Scientist: The target is the Fe-S cluster assembly sulfur transfer protein SufU from an unclassified Ligilactobacillus.

Target sequence: MEWDELSELYGQVIIERAQDPRWFHPLKGSVQRAVVNPTCGDAFTVAVTWDSNRITGVAITAGDGCMIARAAAAVVCNLVDHQPVEEAQARLRAFTALVTHKRALTTEEQEKLGDGMAFTGVARFPVRVKCALLACEGVQRIIDSNSSR

Starting minibinder: NLMEKVEKAMEAVAKEAQELYAKEGPKSKKADNLAILYMFYEAYKVAKANPNPTDSMKRIIRLMDKFIKVVFGQ

Structure prediction before any mutation:
């Protein structure tokens, strides 16, 4: 059986997210942060806008990464877009816990993560954990630095 | 039984992916494909255990059930 071909067919969730153009574009008026994974060369510029305490825009404005990094970036953008900052922070913590295998997620957290649940088990491959967290870390740093209210 | 065979095969997939990453480095496309398959299997197990699966979880379950049927089916 050719695992390669079958895994491409059944990996649609990750592949579709890696190619989703909704999250990979310039974002005017944003606070931006460059994030780099020196191990694999993945690099993104993450951008966030918000109004009061609600995220109004999020994007990856520059850079590139492996399929897992791009898919995770798209999932992270979708998790936080149009969310209150506090809710976005909680979702990013849950995604980090999932990716690092730090703890089991509650059923509520699983429901909130949606497509992010496709990253279950990535901790088995340490080389990919940093890839999966790259955009997440970027968004967290922007939000935490500018939303300490 | 079926799920024991699936688990054993997915462990082998994960080990092969780890070996390919060690041999070919972090840019190995074959390792990525195998890693994605293993990740999907782990997500499937969590989704199956959730009493109120989301649309995303249902999609994971549906795709993985199909994979299991094709590869390990009767």

All structures and binding effects here are computed predictions, not experimental findings.

What does Thr54 to Tyr do, in the loop before the binder's third helix?

Colleague: Predicted affinity falls. Thr54 rests against the target's Glu111, while Tyr also reaches its Gln110 and Gly114 and hydrogen-bonds to their backbones. But the binder's Asn50 loses its hydrogen bond to that Gln110, and other contacts go too, so the ring may disturb more than it adds.

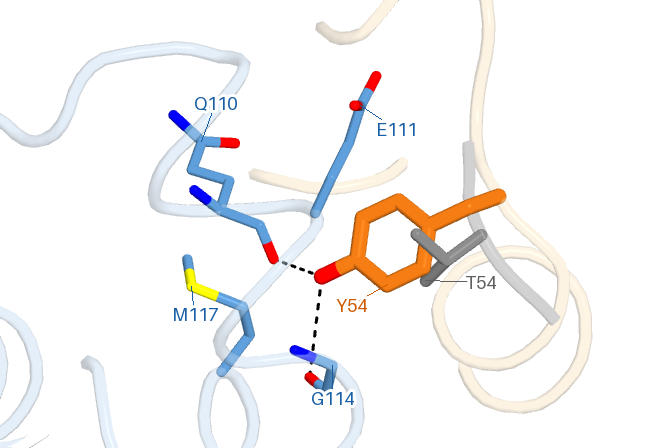
Thr54 to Tyr near Gln110, Glu111 and Gly114, with the old side chain gray, the new one orange and target residues blue. Dashes in these pictures mark polar contacts in a single prediction; the discussion ignores those that don't recur across predictions.

Scientist: What about Asp32 to Trp with Tyr38 to Asp, both in the second helix?

Colleague: That mutant gives a predicted loss. Trp32 lies against the target's Cys66, Met67, Ile68 and Arg128, but gives up Asp32's salt bridge to that arginine. Asp38 replaces Tyr38's hydrogen bond to the target's Arg124 with a salt bridge, while the binder's Glu11 loses its own. Either swap could be responsible.

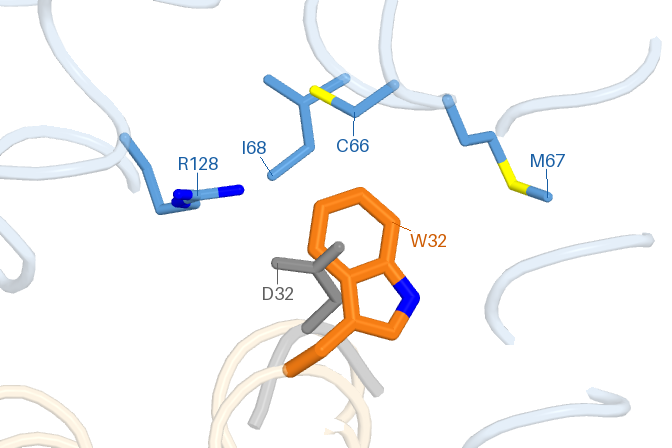
Asp32 to Trp beside the target's Cys66, Met67, Ile68 and Arg128.

Scientist: And Glu42 to Gln in the second helix, with Pro53 to Lys in the following loop?

Colleague: Predicted affinity rises, and the parent sequence takes on both swaps. Gln42 touches the target's Thr120 and Gly121 just as Glu did, and position 53 has no lasting contact before or after. The binder's Val46 and Asn50 gain contacts with the target's Gln110, Met117 and Thr107. Removing a charge or freeing the loop might help the binder settle, but the effects can't be separated.

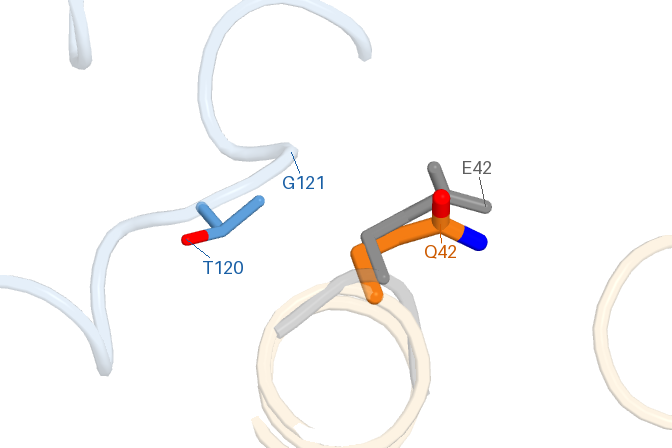
Glu42 to Gln beside the target's Thr120 and Gly121.

Scientist: How does Pro26 to Ala fare, in the loop after the first helix?

Colleague: Predicted affinity holds level, so the parent sequence stays. Both residues touch the target's Cys40 and hydrogen-bond to its Arg128 through their backbone, which presumably needs no proline ring.

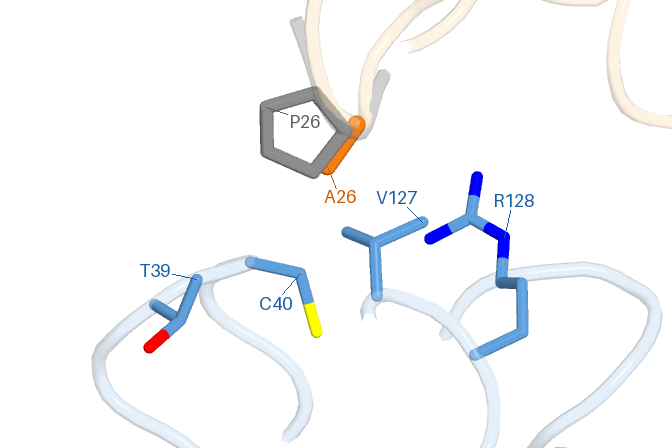
Pro26 to Ala near the target's Cys40, Val127 and Arg128.

Scientist: What happens with Glu11 to Gln, in the first helix?

Colleague: There is no clear predicted change, and the swap isn't kept. The salt bridge to the target's Arg124 becomes a hydrogen bond, suggesting that a neutral polar partner is enough here.

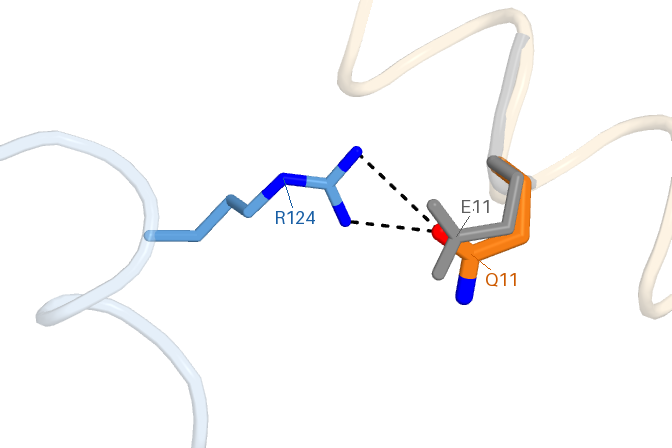
Glu11 to Gln beside the target's Arg124.

Scientist: And Arg59 to His with Lys66 to His, in the third helix?

Colleague: Predicted affinity is about the same, so neither carries forward. Arg59's salt bridges to the target's Glu16 and Asp115 vanish, and His59 only grazes its Val13. His66 keeps Lys66's contact with the target's Tyr10 and adds a hydrogen bond. The changes may offset each other, or both may matter little.

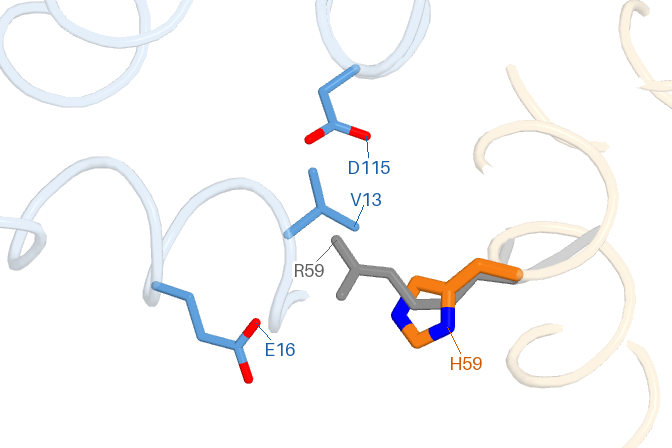
Arg59 to His near the target's Val13, Glu16 and Asp115.

Scientist: What about Met39 to Phe with Val46 to Thr, in the second helix?

Colleague: Together they bring a predicted loss. Met39 lies against the target's Phe119 and Val122, whereas Phe leaves Phe119 and spreads over Ile68, Gly121, Val122 and Phe125. Thr46 keeps valine's contacts with the target's Gln110 and Met117, but is more polar. The rigid ring may shift the helix, or the hydroxyl may suit its surroundings poorly.

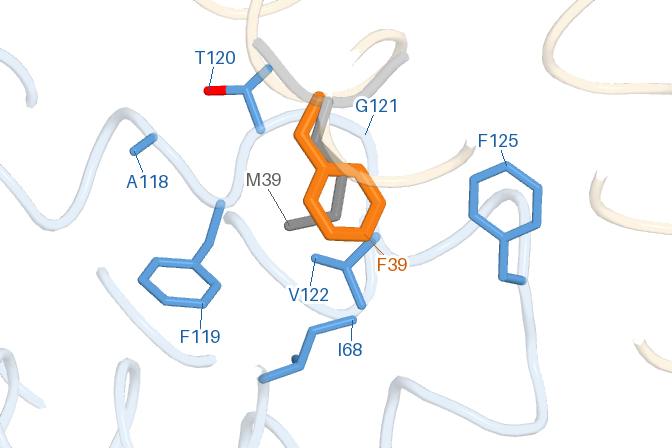
Met39 to Phe among the target's Ile68, Phe119, Val122 and Phe125.

Scientist: Suppose Pro26 to Ala comes with Asn33 to Lys, in the second helix?

Colleague: Predicted affinity hardly moves, and the parent sequence stands. Ala26 keeps proline's contacts. Lys33 still touches the target's Asp4, though without a salt bridge, and Asn33's backbone hydrogen bond to its Ser7 is gone. That bond seems dispensable.

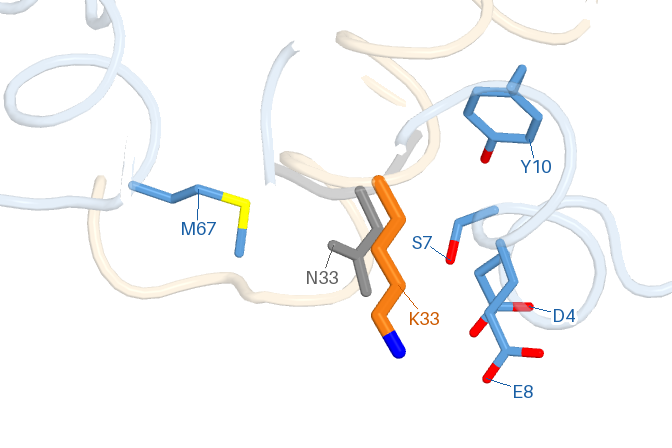
Asn33 to Lys near the target's Asp4, Ser7 and Glu8.

Scientist: What does Phe40 to Gln do, in the second helix?

Colleague: It gives a predicted gain and joins the parent sequence. Phe40 leans on the target's Tyr10 and Val13. Gln instead hydrogen-bonds to its Gln12 and to the backbone of its Gly11 and Val13, while the binder's Ile36 gains contact with the target's Gln12 and Ile15. An amide can both donate and accept hydrogen bonds, so it probably satisfies polar groups on this target loop that a phenyl ring cannot.

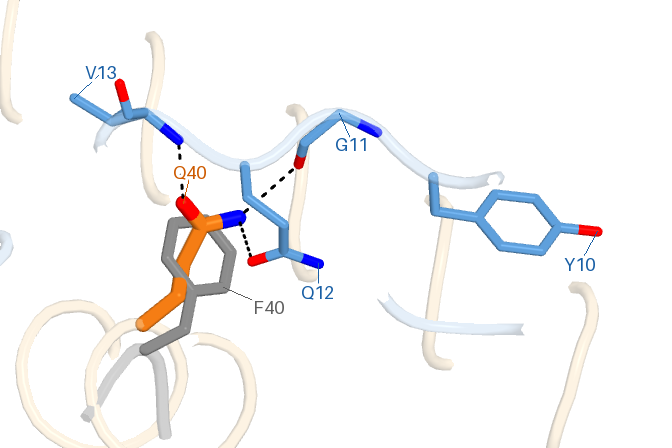
Phe40 to Gln beside the target's Tyr10, Gly11, Gln12 and Val13.

Scientist: And Ala43 to Glu, one turn further along?

Colleague: Predicted affinity falls. Ala43 only brushes the target's Met117, Ala118 and Thr120, while Glu contacts Ala118 and forms a salt bridge with its Arg17. However, the binder's Ile36 loses its newly gained contacts. The salt bridge may not repay the cost of fitting a larger, charged group here.

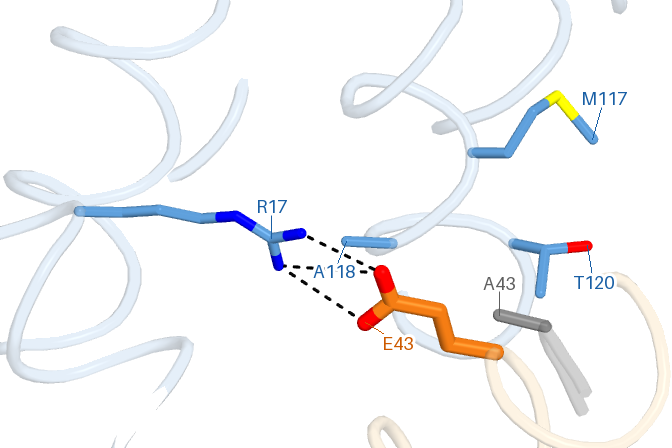
Ala43 to Glu near the target's Arg17, Met117, Ala118 and Thr120.

Scientist: How about Ala14 to Trp in the first helix, together with Thr54 to Tyr?

Colleague: The result is a predicted loss. Trp14 keeps alanine's contacts with the target's Arg124 and Phe125 and adds a hydrogen bond to Arg124's backbone. Tyr54 extends beyond the target's Glu111 to Thr107 and Gln110, while the binder's Val46 loses hold of that Gln110 and Met117. Tyr54 was unfavorable alone, so Trp14 can't be blamed with any certainty.

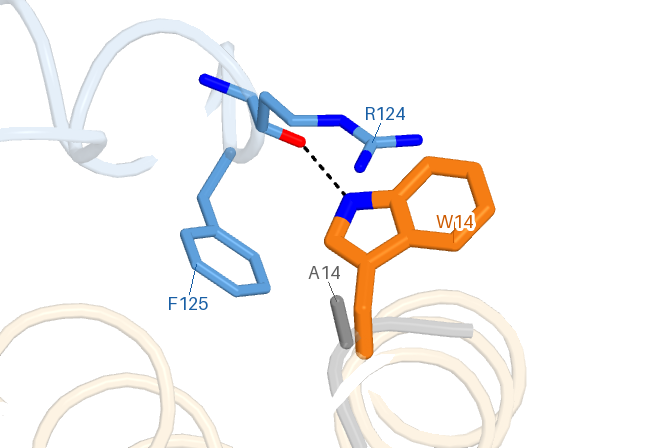
Ala14 to Trp beside the target's Arg124 and Phe125.

Scientist: What about Lys30 to His, early in the second helix?

Colleague: Predicted affinity stays level, so Lys remains. Both touch the target's Asp4, and His adds a hydrogen bond to it. The binder's Asn33 loses contacts with the target's Ser7 and Glu8, perhaps cancelling any benefit.

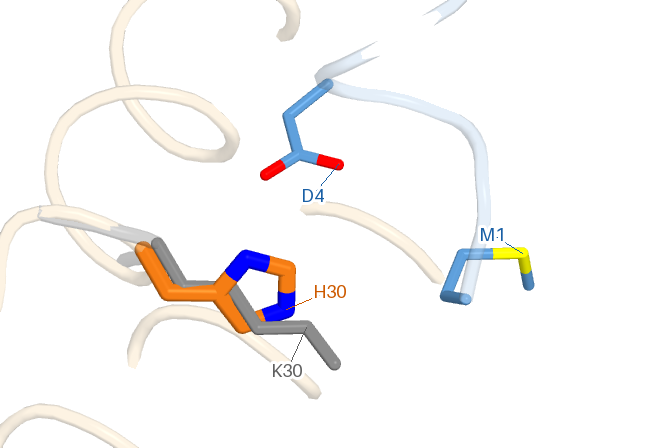
Lys30 to His near the target's Met1 and Asp4.

Scientist: And Pro26 to Gly?

Colleague: No appreciable change is predicted, and it isn't adopted. Gly loses proline's contacts with the target's Cys40 and Val127 but keeps the backbone hydrogen bond to its Arg128. As with Ala, the side chain seems to matter little.

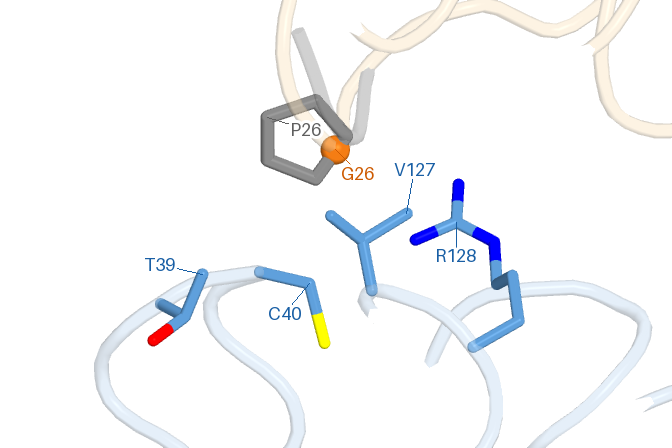
Pro26 to Gly near the target's Cys40, Val127 and Arg128.

Scientist: How does Glu11 to Asp fare?

Colleague: It leaves predicted affinity much the same, so Glu stays. The shorter acid still forms the salt bridge with the target's Arg124. Taken with the Gln mutant, this suggests some freedom in both length and charge.

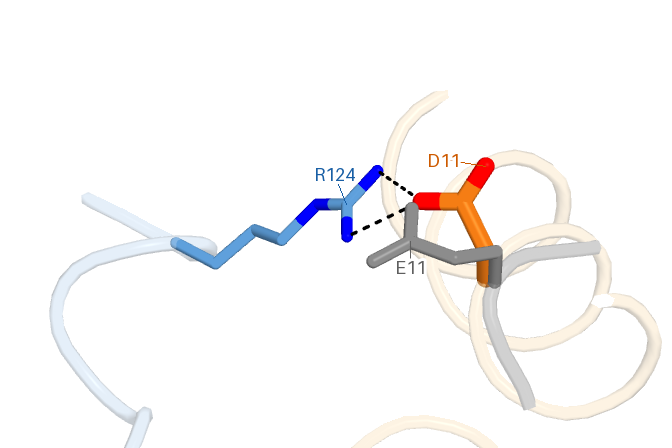
Glu11 to Asp beside the target's Arg124.

Scientist: What about Gln40 to Asn, with Met57 to Glu in the third helix?

Colleague: Predicted affinity falls. Asn40, one carbon shorter, loses glutamine's hydrogen bonds and only skims the target's Gln12. Met57 lies against the target's Gln110 and Glu111, whereas Glu57 hardly reaches Gln110 and may be repelled by Glu111. Either change could account for the result.

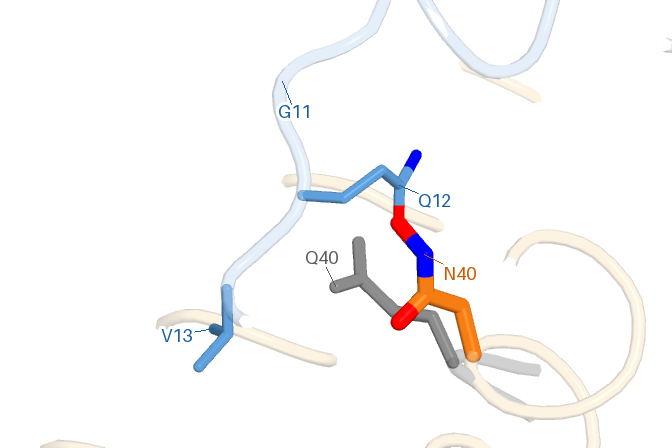
Gln40 to Asn near the target's Gly11, Gln12 and Val13.

Scientist: And Ala9 to Ile with Tyr21 to Phe, in the first helix?

Colleague: The prediction is essentially unchanged, and neither is kept. Ile9 touches the target's Trp3 as Ala did. Phe21 retains tyrosine's contacts with the target's Phe125, Val127 and Arg128, so the hydroxyl looks unnecessary.

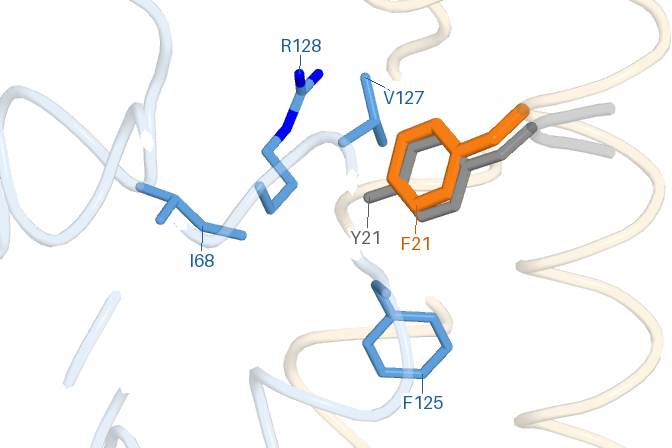
Tyr21 to Phe beside the target's Phe125, Val127 and Arg128.

Scientist: What does Gln40 to Leu do?

Colleague: It brings a predicted loss. Leu rests on the target's Tyr10, as Phe did, and cannot make glutamine's hydrogen bonds to its Gly11, Gln12 and Val13. Together, the Phe, Asn and Leu versions suggest this position needs both polarity and reach.

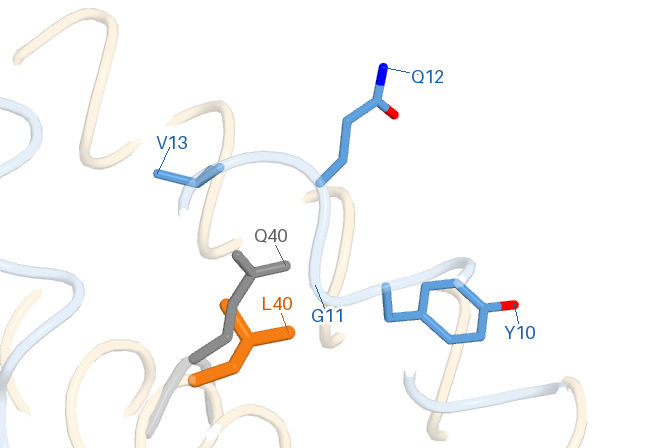
Gln40 to Leu near the target's Tyr10, Gly11, Gln12 and Val13.

Scientist: And Gln18 to Glu, in the first helix?

Colleague: Predicted affinity is about even, so Gln remains. Both lie against the target's Arg124 and Phe125. A hydrogen bond to that arginine's backbone gives way to a salt bridge, apparently an equal trade.

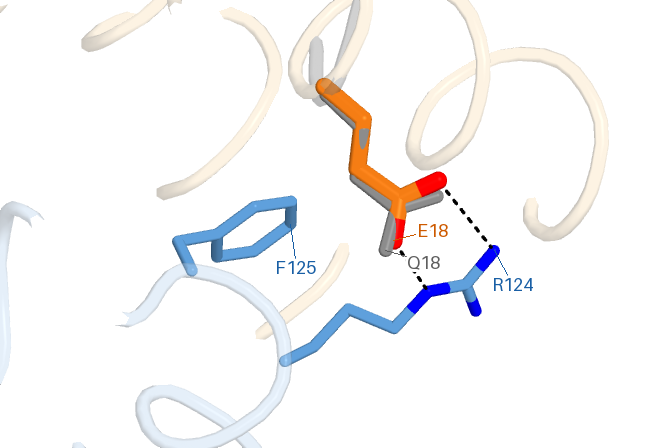
Gln18 to Glu beside the target's Arg124 and Phe125.

Scientist: Which design comes out best overall?

Colleague: The parent sequence carrying Phe40 to Gln, Glu42 to Gln and Pro53 to Lys. It shows a large predicted gain over the start, and its interface is modelled with confidence.

Final sequence: NLMEKVEKAMEAVAKEAQELYAKEGPKSKKADNLAILYMQYQAYKVAKANPNKTDSMKRIIRLMDKFIKVVFGQ

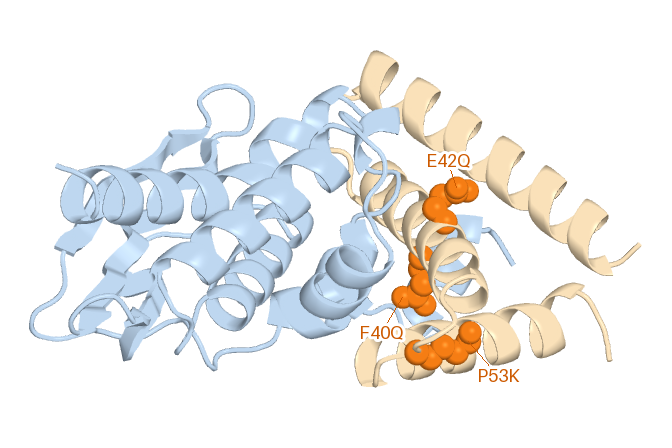
The whole final complex, with the target pale blue, the binder pale orange and side chains that differ from the start as orange spheres.

Scientist: So what does this target want from a binder?

Colleague: The predictions most clearly favor Gln at binder position 40, a long, neutral amide that reaches the target's Gly11 to Val13. They also favor Gln42 and Lys53 as a pair.

Nonpolar groups carry much of the modelled interface. The binder's Met10, Leu34 and Phe67 surround the target's Trp3, and its Ile36 meets the target's Ile14, Met67 and Ile68, though none of those binder positions was varied. Aromatic rings at binder positions 21 and 38 lie against the target's Phe125. The target's Arg124 accepts acidic or amide partners at binder positions 11 and 18, and its Arg128 pairs with the binder's Asp32 and the backbone at position 26, where Pro, Ala and Gly all serve.

On the binder, the predictions favor avoiding Phe or Leu at 40, Glu at 43 and Tyr at 54. They also favor retaining Asp32, Tyr38, Met39, Val46 and Met57, although those were only replaced in double mutants. An added salt bridge or bigger ring tends not to pay here when neighboring contacts are lost with it.